# Nanobody variants against a bacterial response regulator receiver protein

The target was a bacterial response regulator receiver protein: MPRVLIIDDSAVERKIIAKVMTTLGYSILEANDGEEGEEKAKSAKPDIIVLDVVMPKKDGYQVCRNLKKMPETANIPVIMITSKNQESDKFWGLKQGAIAYIVKPFNEQDLVAAVTQAMA

The starting nanobody, numbered sequentially rather than by an antibody scheme, was: EVQLVESGGGVVQPGGSLRLSCAASGFEFGIIVMYWYRQAAGIERELIASIFMGPPPKYVDSVKGRFTISRDNSENTMYLQMNSLRAEDTGLYYCAAKIVNLRTIEVGLYWGQGTLVTVSS

Folding the sequences together gives this model.
């Protein structure tokens, strides 16, 4: 059973994302900030990460960059789901190594498409 | 570039059958979730069926048991077999794909031009 790590400081958003991922057959790991997220990515080595950019203290760009620097987590695909919707925001997600960037409020089908394409 | 081209639409009597095709190019077809939508005159497009590599296809209630979505990955083609057609099935039928653009990492919805199905006596 594949595992997803959801990193988002909003419990409501984590629950919405978790419902979609459960429907896709994933078991769910959660983190409510970037530091917890990085630690859990290292210890649990999930198959995929869904990451919010806007978080207090450490934003998702920094989290993604840190994960891509570490050999044990660098190969884990990262999907960003975030309220930041400017073209420069999306470009920065690409530069940090994300494989998909989804703007909130998101369509469930967008997350399905991103996960399916990443895990193929 | 992504291209989706529908075909197989036409005029058919109630109770009849049609098979629609969606020829796809410009992306890796076998790993993409594909959709059929339809649009009756004056109404917004509605999703009617979806298919991807793992789970069984999904359908809206109004077409369940009458329509069958399928795909042929060797031909990069999705199909919609429509049986027991009714007047309310009349409309423009679109195939669609949600694709992560590899250059921008954005998820986009890509459409064909549509194929017309008319069910009339």
């Amino acid at each position: 059973m594949p595992r997803v790590l959801i990193i988002d400081d909003s419990a409501v958003e984590r629950k919405i994302i978790a419902k979609v991922m459960t429907t896709l057959g994933y078991s769910i790991l959660e983190a409510n900030d970037g530091e917890e997220g990085e630690e859990k990515a290292k210890s649990a080595k999930p198959d995929i990460i869904v990451l919010d950019v806007v978080m207090p203290k450490k934003d998702g760009y920094q989290v993604c960059r840190n994960l891509k620097k570490m050999p044990e987590t660098a190969n884990i695909p990262v999907i960003m789901i975030t309220s930041k919707n400017q073209e420069s925001d999306k470009f920065w997600g690409l530069k940090q190594g994300a494989i998909a960037y989804i703007v909130k409020p998101f369509n469930e089908q967008d997350l399905v498409a991103a996960v399916t394409q990443a895990m193929a | 570039e992504v291209q989706l081209v529908e075909s197989g639409g036409g005029v058919v009597q109630p109770g009849g059958s049609l098979r629609l095709s969606c020829a796809a190019s410009g992306f890796e077809f076998g790993i993409i979730v594909m959709y059929w939508y339809r649009q009756a005159a004056g109404i917004e497009r509605e999703l009617i069926a979806s298919i991807f590599m793992g789970p069984p296809p999904k359908y809206v209630d109004s077409v369940k048991g009458r329509f069958t979505i399928s795909r042929d990955n060797s031909e990069n083609t999705m199909y919609l077999q429509m049986n027991s057609l009714r007047a309310e099935d009349t409309g423009l039928y679109y195939c669609a794909a949600k694709i992560v653009n590899l250059r921008t990492i954005e998820v986009g919805l890509y459409w064909g031009q549509g194929t017309l199905v008319t069910v009339s006596s």

Every structure and binding effect described here was computed, and none was measured.

## The CDR3 and CDR1 loops

The Ile105Leu variant's predicted grip on the target was looser than that of its parent, the starting design. This CDR3 replacement kept the size and hydrophobicity of the side chain but moved its branch one carbon away from the backbone. Neither design could be placed reliably on the target, so no contact explained the difference.

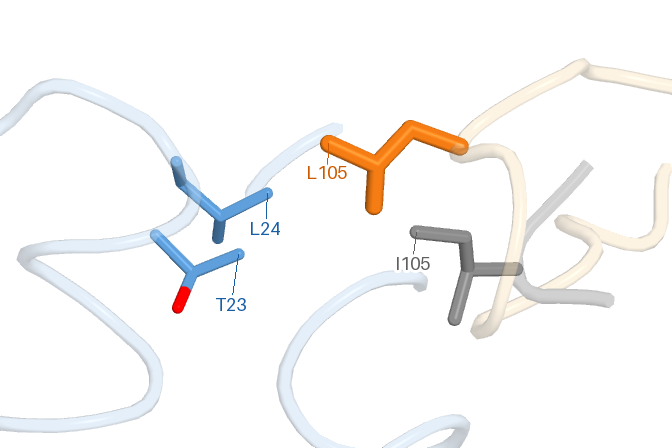
Ile105Leu in an overlay of the two binders, with the old side chain gray, the new one orange, and target Thr23 and Leu24 blue. These views use one predicted model apiece and draw its polar contacts as dashes; some don't hold up in repeat predictions, and the text doesn't count them.

With Ile99Arg/Leu102Tyr in CDR3, the binder's affinity was predicted to fall. Two aliphatic side chains gave way to a positive charge and an aromatic ring. There was again no dependable model of the complex, and the loss could not be assigned to either replacement.

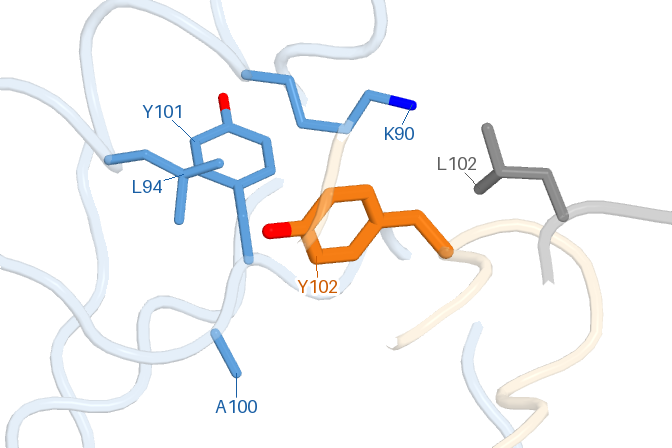
An overlay at Leu102Tyr, with target Lys90, Leu94, Ala100 and Tyr101.

Next came Ile31Pro/Ile32Arg in CDR1, and the result was modelled as a looser binder than the parent. Proline restricts the backbone and arginine puts a charge where there was a hydrophobic group, so either might have hurt. The binding mode was uncertain both before and after, leaving the cause open.

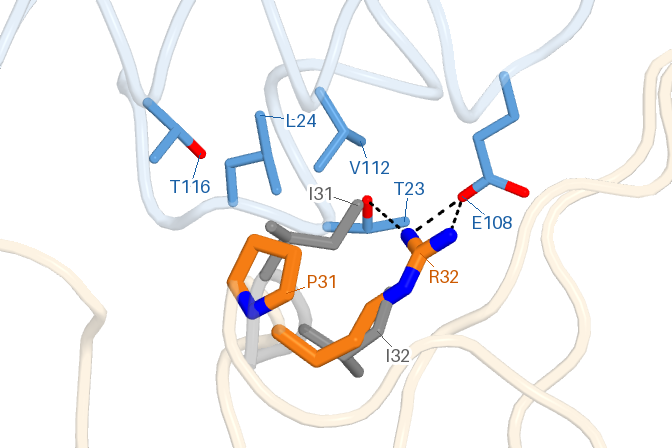
An overlay at Ile31Pro/Ile32Arg, with target Thr23, Leu24, Glu108, Val112 and Thr116.

As a result of Val100Gly, predicted affinity was lost. Glycine removed a hydrophobic side chain from CDR3 and probably made the loop more flexible, although there was no trustworthy pose to check that against.

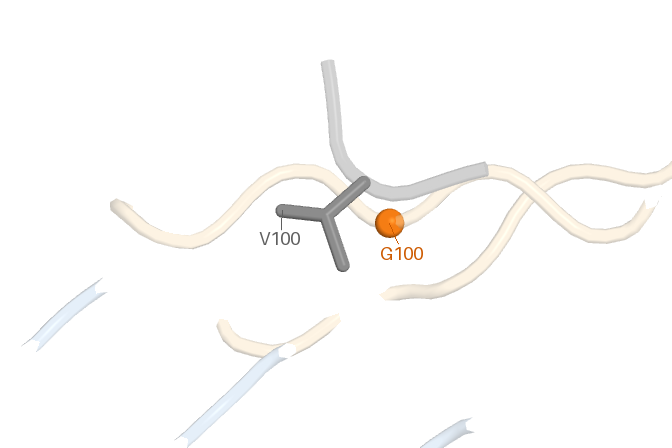
The old and new binders overlaid at Val100Gly.

The Ile105Leu/Val107Leu variant's computed hold on the target was weaker than the parent's. Both CDR3 replacements exchanged a beta-branched residue for leucine, and the complex remained poorly defined. Ile105Leu had already been unfavorable alone, so this said little about binder position 107. The starting design stayed the parent.

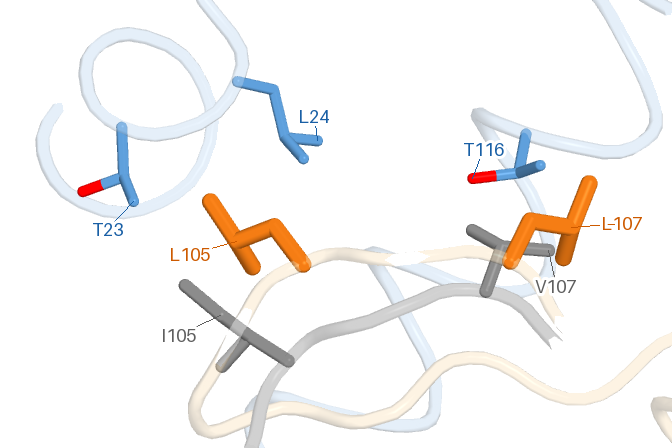
An overlay at Ile105Leu/Val107Leu, with target Thr23, Leu24 and Thr116.

When the binder carried Val33Gln in CDR1, its predicted affinity rose sharply. The parent had no settled position on the target, but this variant did, with Gln33 lying against target Gln109 and hydrogen bonding to that residue's backbone.

Glutamine reaches farther than valine and ends in an amide that can donate and accept hydrogen bonds. Target Gln109 sat near the start of a helix, where backbone groups often lack partners, so the amide plausibly supplied an anchor that valine could not. This variant became the parent.

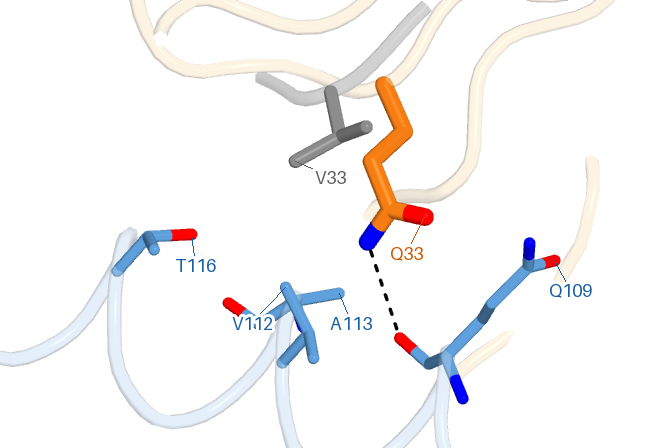
Val33Gln with target Gln109, Val112, Ala113 and Thr116.

## CDR3 along the target's strand and neighboring helices

The next replacement was Val100Leu, and it gave a tighter predicted binder than the parent. Binder Val100 had rested against target Ala100, Ala114 and Gln117, with a hydrogen bond from its backbone to Gln117. Leu100 kept that bond and the packing with Ala100 and Gln117, while trading Ala114 for Ala118.

Elsewhere, binder Val107 shifted from target Ile102 to Ala114, and binder Phe52 lost touch with target Thr116. Alanines leave room for a partner's side chain, and the longer leucine may have filled the space between strand and helix better. That would also fit the earlier loss with glycine. Leu100 was carried forward.

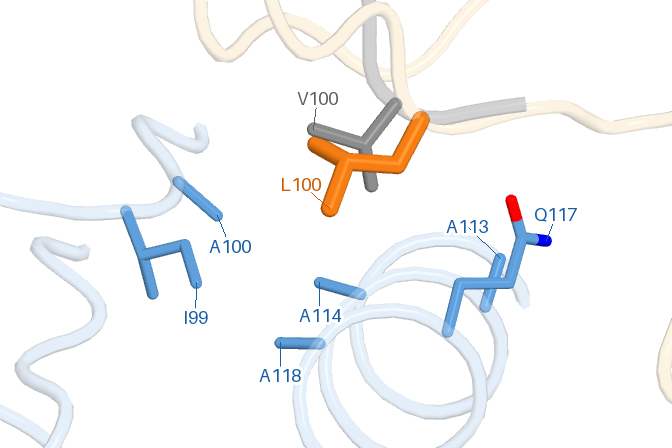
Val100Leu among target Ile99, Ala100, Ala113, Ala114, Gln117 and Ala118.

As a result of Ile99His/Glu106Leu, a great deal of predicted affinity was lost. In the parent, binder Ile99 only grazed target Gln117, while binder Glu106 lay against target Lys90 and formed a salt bridge with it, despite the like charge of target Glu87 nearby. The variant had no reliable pose.

Leucine would remove any repulsion from Glu87, but also the attraction to Lys90. Losing that salt bridge was a reasonable explanation, though histidine could also have disturbed the loop, and neither replacement was tested alone.

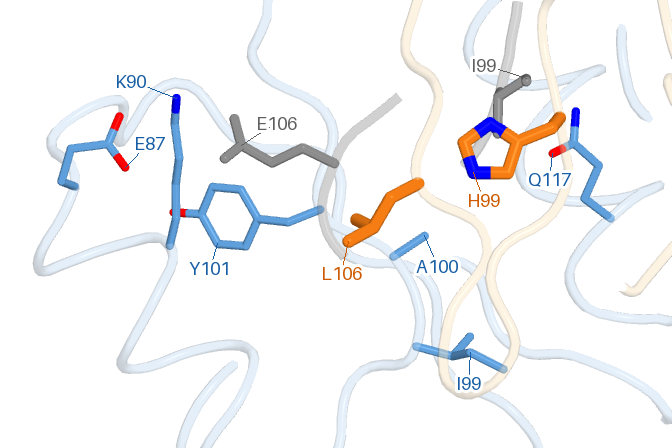
Ile99His/Glu106Leu superimposed on the parent, with target Glu87, Lys90, Tyr101 and Gln117 among the residues shown.

Ile105Leu was then made in the current parent, and the variant's modelled grip was far looser than before. Ile105 had nestled into a hydrophobic patch formed by target Leu94, Ala98, Ile99, Ala100 and Tyr101, with a backbone-to-backbone hydrogen bond to Tyr101. Leu105 preserved the hydrogen bond but gave up the packing against Ala98 and Tyr101.

Since the two residues are isomers, the patch appeared to select for shape as well as hydrophobicity. Isoleucine's beta branch also favors the extended backbone suited to pairing with a strand. The parent kept Ile105.

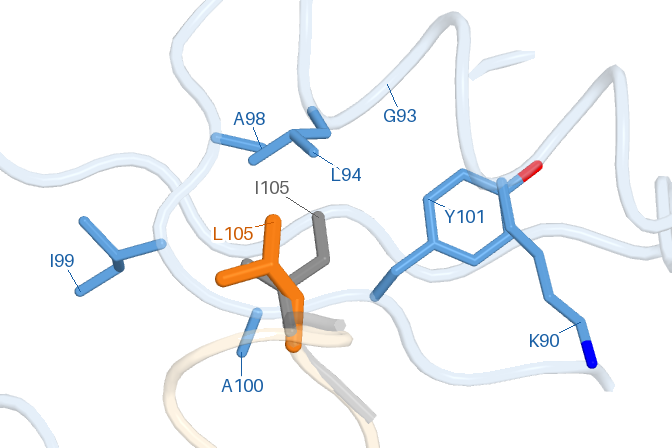
Ile105Leu with target Lys90, Gly93, Leu94 and Ala98 through Tyr101.

## CDR2 and CDR1 at the target's C-terminal helix

With Pro55Arg in CDR2, the binder's affinity was predicted to fall steeply. Pro55 had made no consistent contact with the target, and the variant could not be placed with confidence, so lost contacts at this position did not explain the result. An indirect effect on loop shape was possible, since proline constrains the backbone. The parent was unchanged.

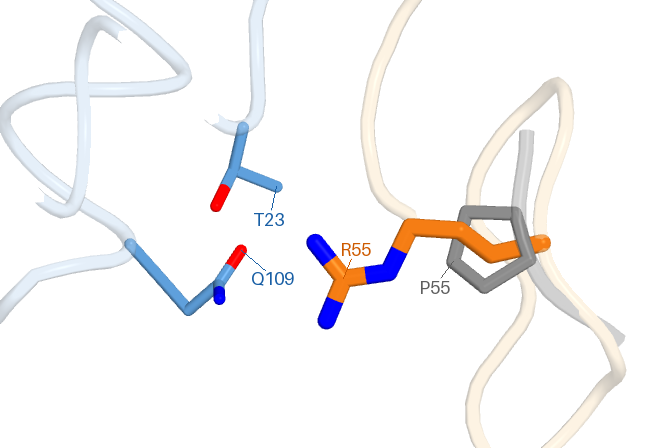
Pro55Arg superimposed on the parent, with target Thr23 and Gln109.

Phe52Tyr, also in CDR2, was evaluated next, and it gave a much looser predicted binder than the parent. Phe52 had leaned on target Val112, whereas the tyrosine variant had no well-defined binding mode. Tyrosine adds only a hydroxyl, which may have been too bulky here or costly to bury against a nonpolar helix surface. Phe52 stayed.

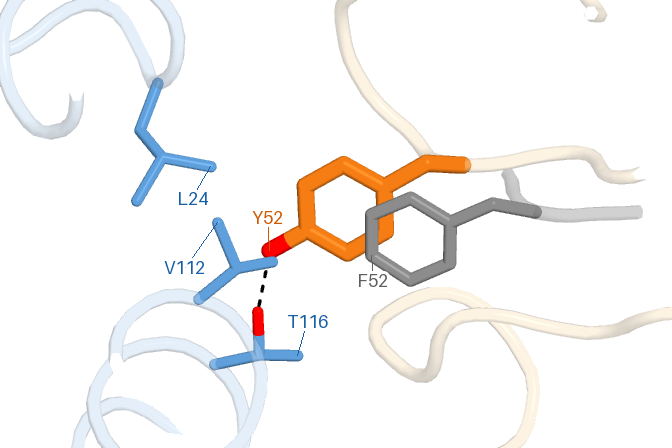
Phe52Tyr with target Leu24, Val112 and Thr116.

As a result of Glu28Gln/Pro55Arg, predicted affinity was gained. In CDR1, Glu28 had only brushed target Ala120, and Gln28 made similarly faint contact with target Thr116. In CDR2, Arg55 formed a salt bridge with target Glu108, where proline had had no regular partner.

The surrounding interface also adjusted. Binder Ile31 picked up target Val112, binder Ile32 picked up target Thr116, and binder Leu100 reached target Ala114. In exchange, Leu100 lost its backbone hydrogen bond to target Gln117, and binder Val107 left Ala114.

Pro55Arg alone had been strongly unfavorable in the same parent, so arginine's effect depended on position 28. The light contacts there did not explain why, although removing the charge might have changed how the loops settled. Glu28Gln was never tested alone, so the gain belonged to the pair, and both replacements went into the new parent.

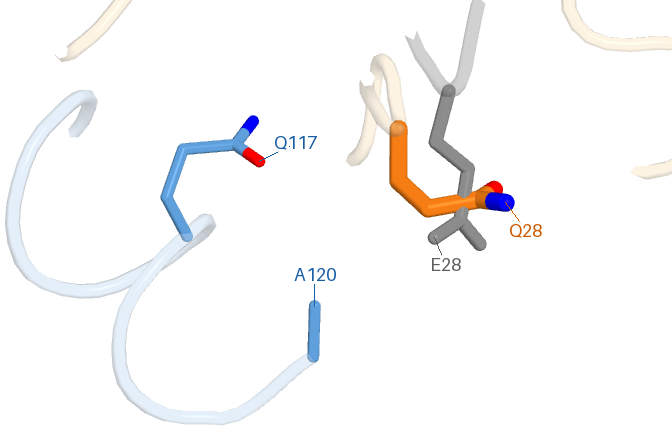
Glu28Gln with target Gln117 and Ala120.

The Gln33Thr variant's predicted grip was far looser than before. In this parent, Gln33 still lay against target Gln109, although the earlier hydrogen bond was no longer evident. With threonine, the pose became uncertain. Threonine is polar but short and beta-branched like the original valine, which suggested that this position needed glutamine's reach and that polarity alone was insufficient.

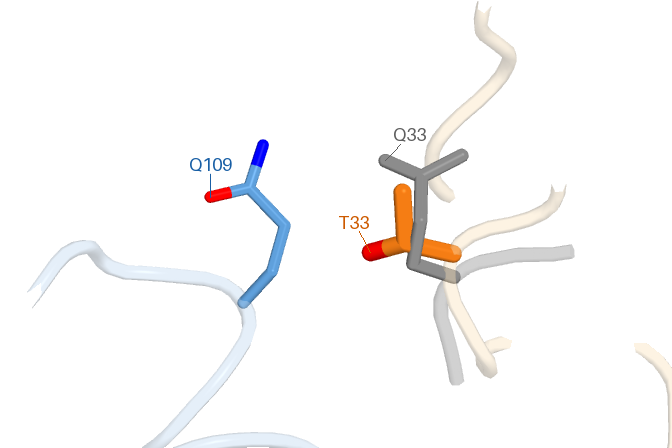
Gln33Thr beside target Gln109.

When the binder carried Ile32Phe in CDR1, its computed affinity dropped heavily. Ile32 had fitted against target Ala113 and Thr116, about one helical turn apart, and no dependable complex emerged with phenylalanine. A large, rigid ring probably could not fit so close to the helix. The earlier variant containing Arg32 was consistent with a size limit, though it had carried a second replacement.

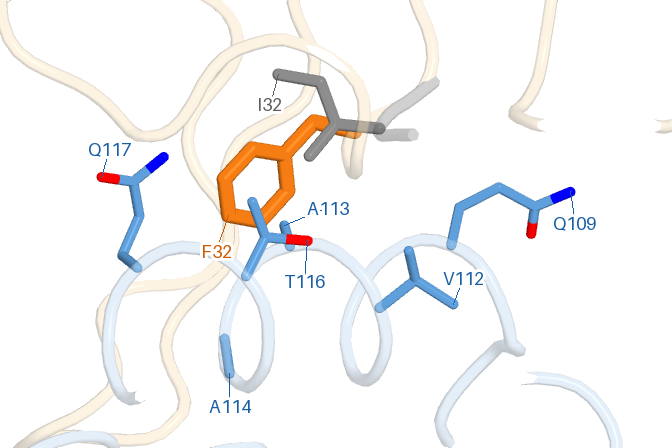
Ile32Phe superimposed on the parent, with target Gln109, Val112, Ala113, Ala114, Thr116 and Gln117.

The replacement Phe52Lys produced a binder modelled as far looser than the parent. By this stage the Phe52 ring covered target Glu108, Gln109 and Val112, while the lysine variant had no reliable placement. Lysine could in principle pair with Glu108, but its flexible, charged chain would be a poor substitute for a flat hydrophobic face. Together with the tyrosine result, this pointed to a preference for a fully nonpolar ring.

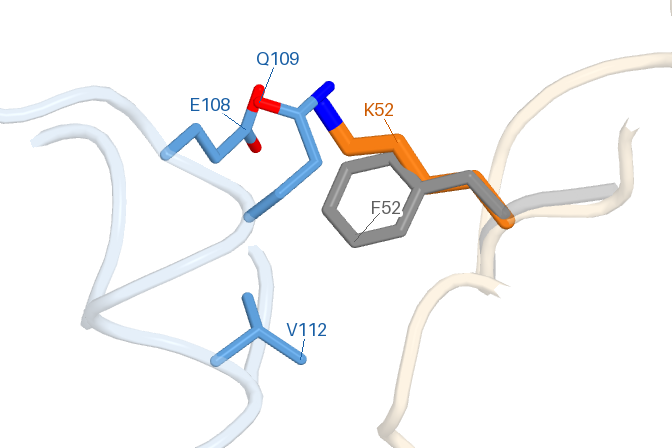
Phe52Lys superimposed on the parent, with target Glu108, Gln109 and Val112.

## The interface as a whole

The best design carried Glu28Gln/Val33Gln/Pro55Arg/Val100Leu. It had a confidently modelled interface and was predicted to bind far more tightly than the start.

Its sequence was: EVQLVESGGGVVQPGGSLRLSCAASGFQFGIIQMYWYRQAAGIERELIASIFMGRPPKYVDSVKGRFTISRDNSENTMYLQMNSLRAEDTGLYYCAAKILNLRTIEVGLYWGQGTLVTVSS

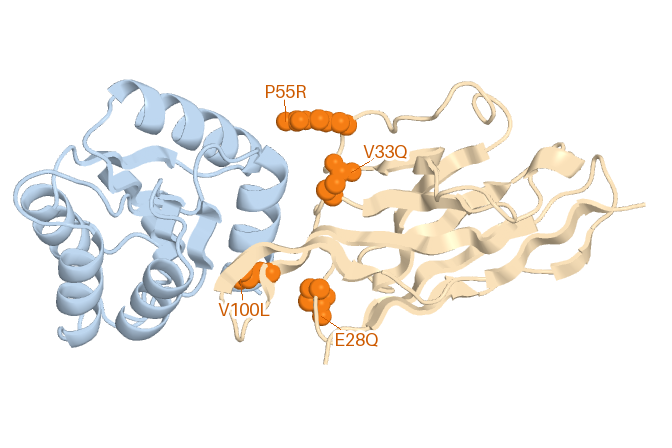
The whole complex, with the target pale blue, the binder pale orange, and the side chains from Glu28Gln/Val33Gln/Pro55Arg/Val100Leu as orange spheres.

Along the target's C-terminal helix, the predictions favored a long, neutral polar side chain flanked by closely fitted hydrophobic ones. Binder Gln33 met target Gln109, binder Ile32 met target Ala113 and Thr116, and binder Phe52 covered target Glu108, Gln109 and Val112. Binder Arg55 added a salt bridge to Glu108, but was favored only in company with Gln28.

In CDR3, they favored aliphatic side chains of particular shapes: leucine at position 100, between strand and helix, and isoleucine at 105, on the patch around target Leu94 and Tyr101. An acidic residue at binder position 106, facing target Lys90, looked worth keeping, although that evidence came from a double replacement.

Other modelled contacts were never tested individually. Binder Lys98 hydrogen bonded to target Asn107, lay against Gln109 and formed a salt bridge with Asp110. Binder Ile31 touched target Val112, binder Met53 touched target Thr23, and binder Val107 sat against target Asp110 and Ala113.

The predictions disfavored short beta-branched residues at binder position 33, a bulky ring at 32, a hydroxyl or positive charge at 52, glycine at 100 and leucine at 105. Even replacements as conservative as Phe52Tyr and Ile105Leu carried large predicted costs, so the exact side chain appeared to matter as much as its chemical class.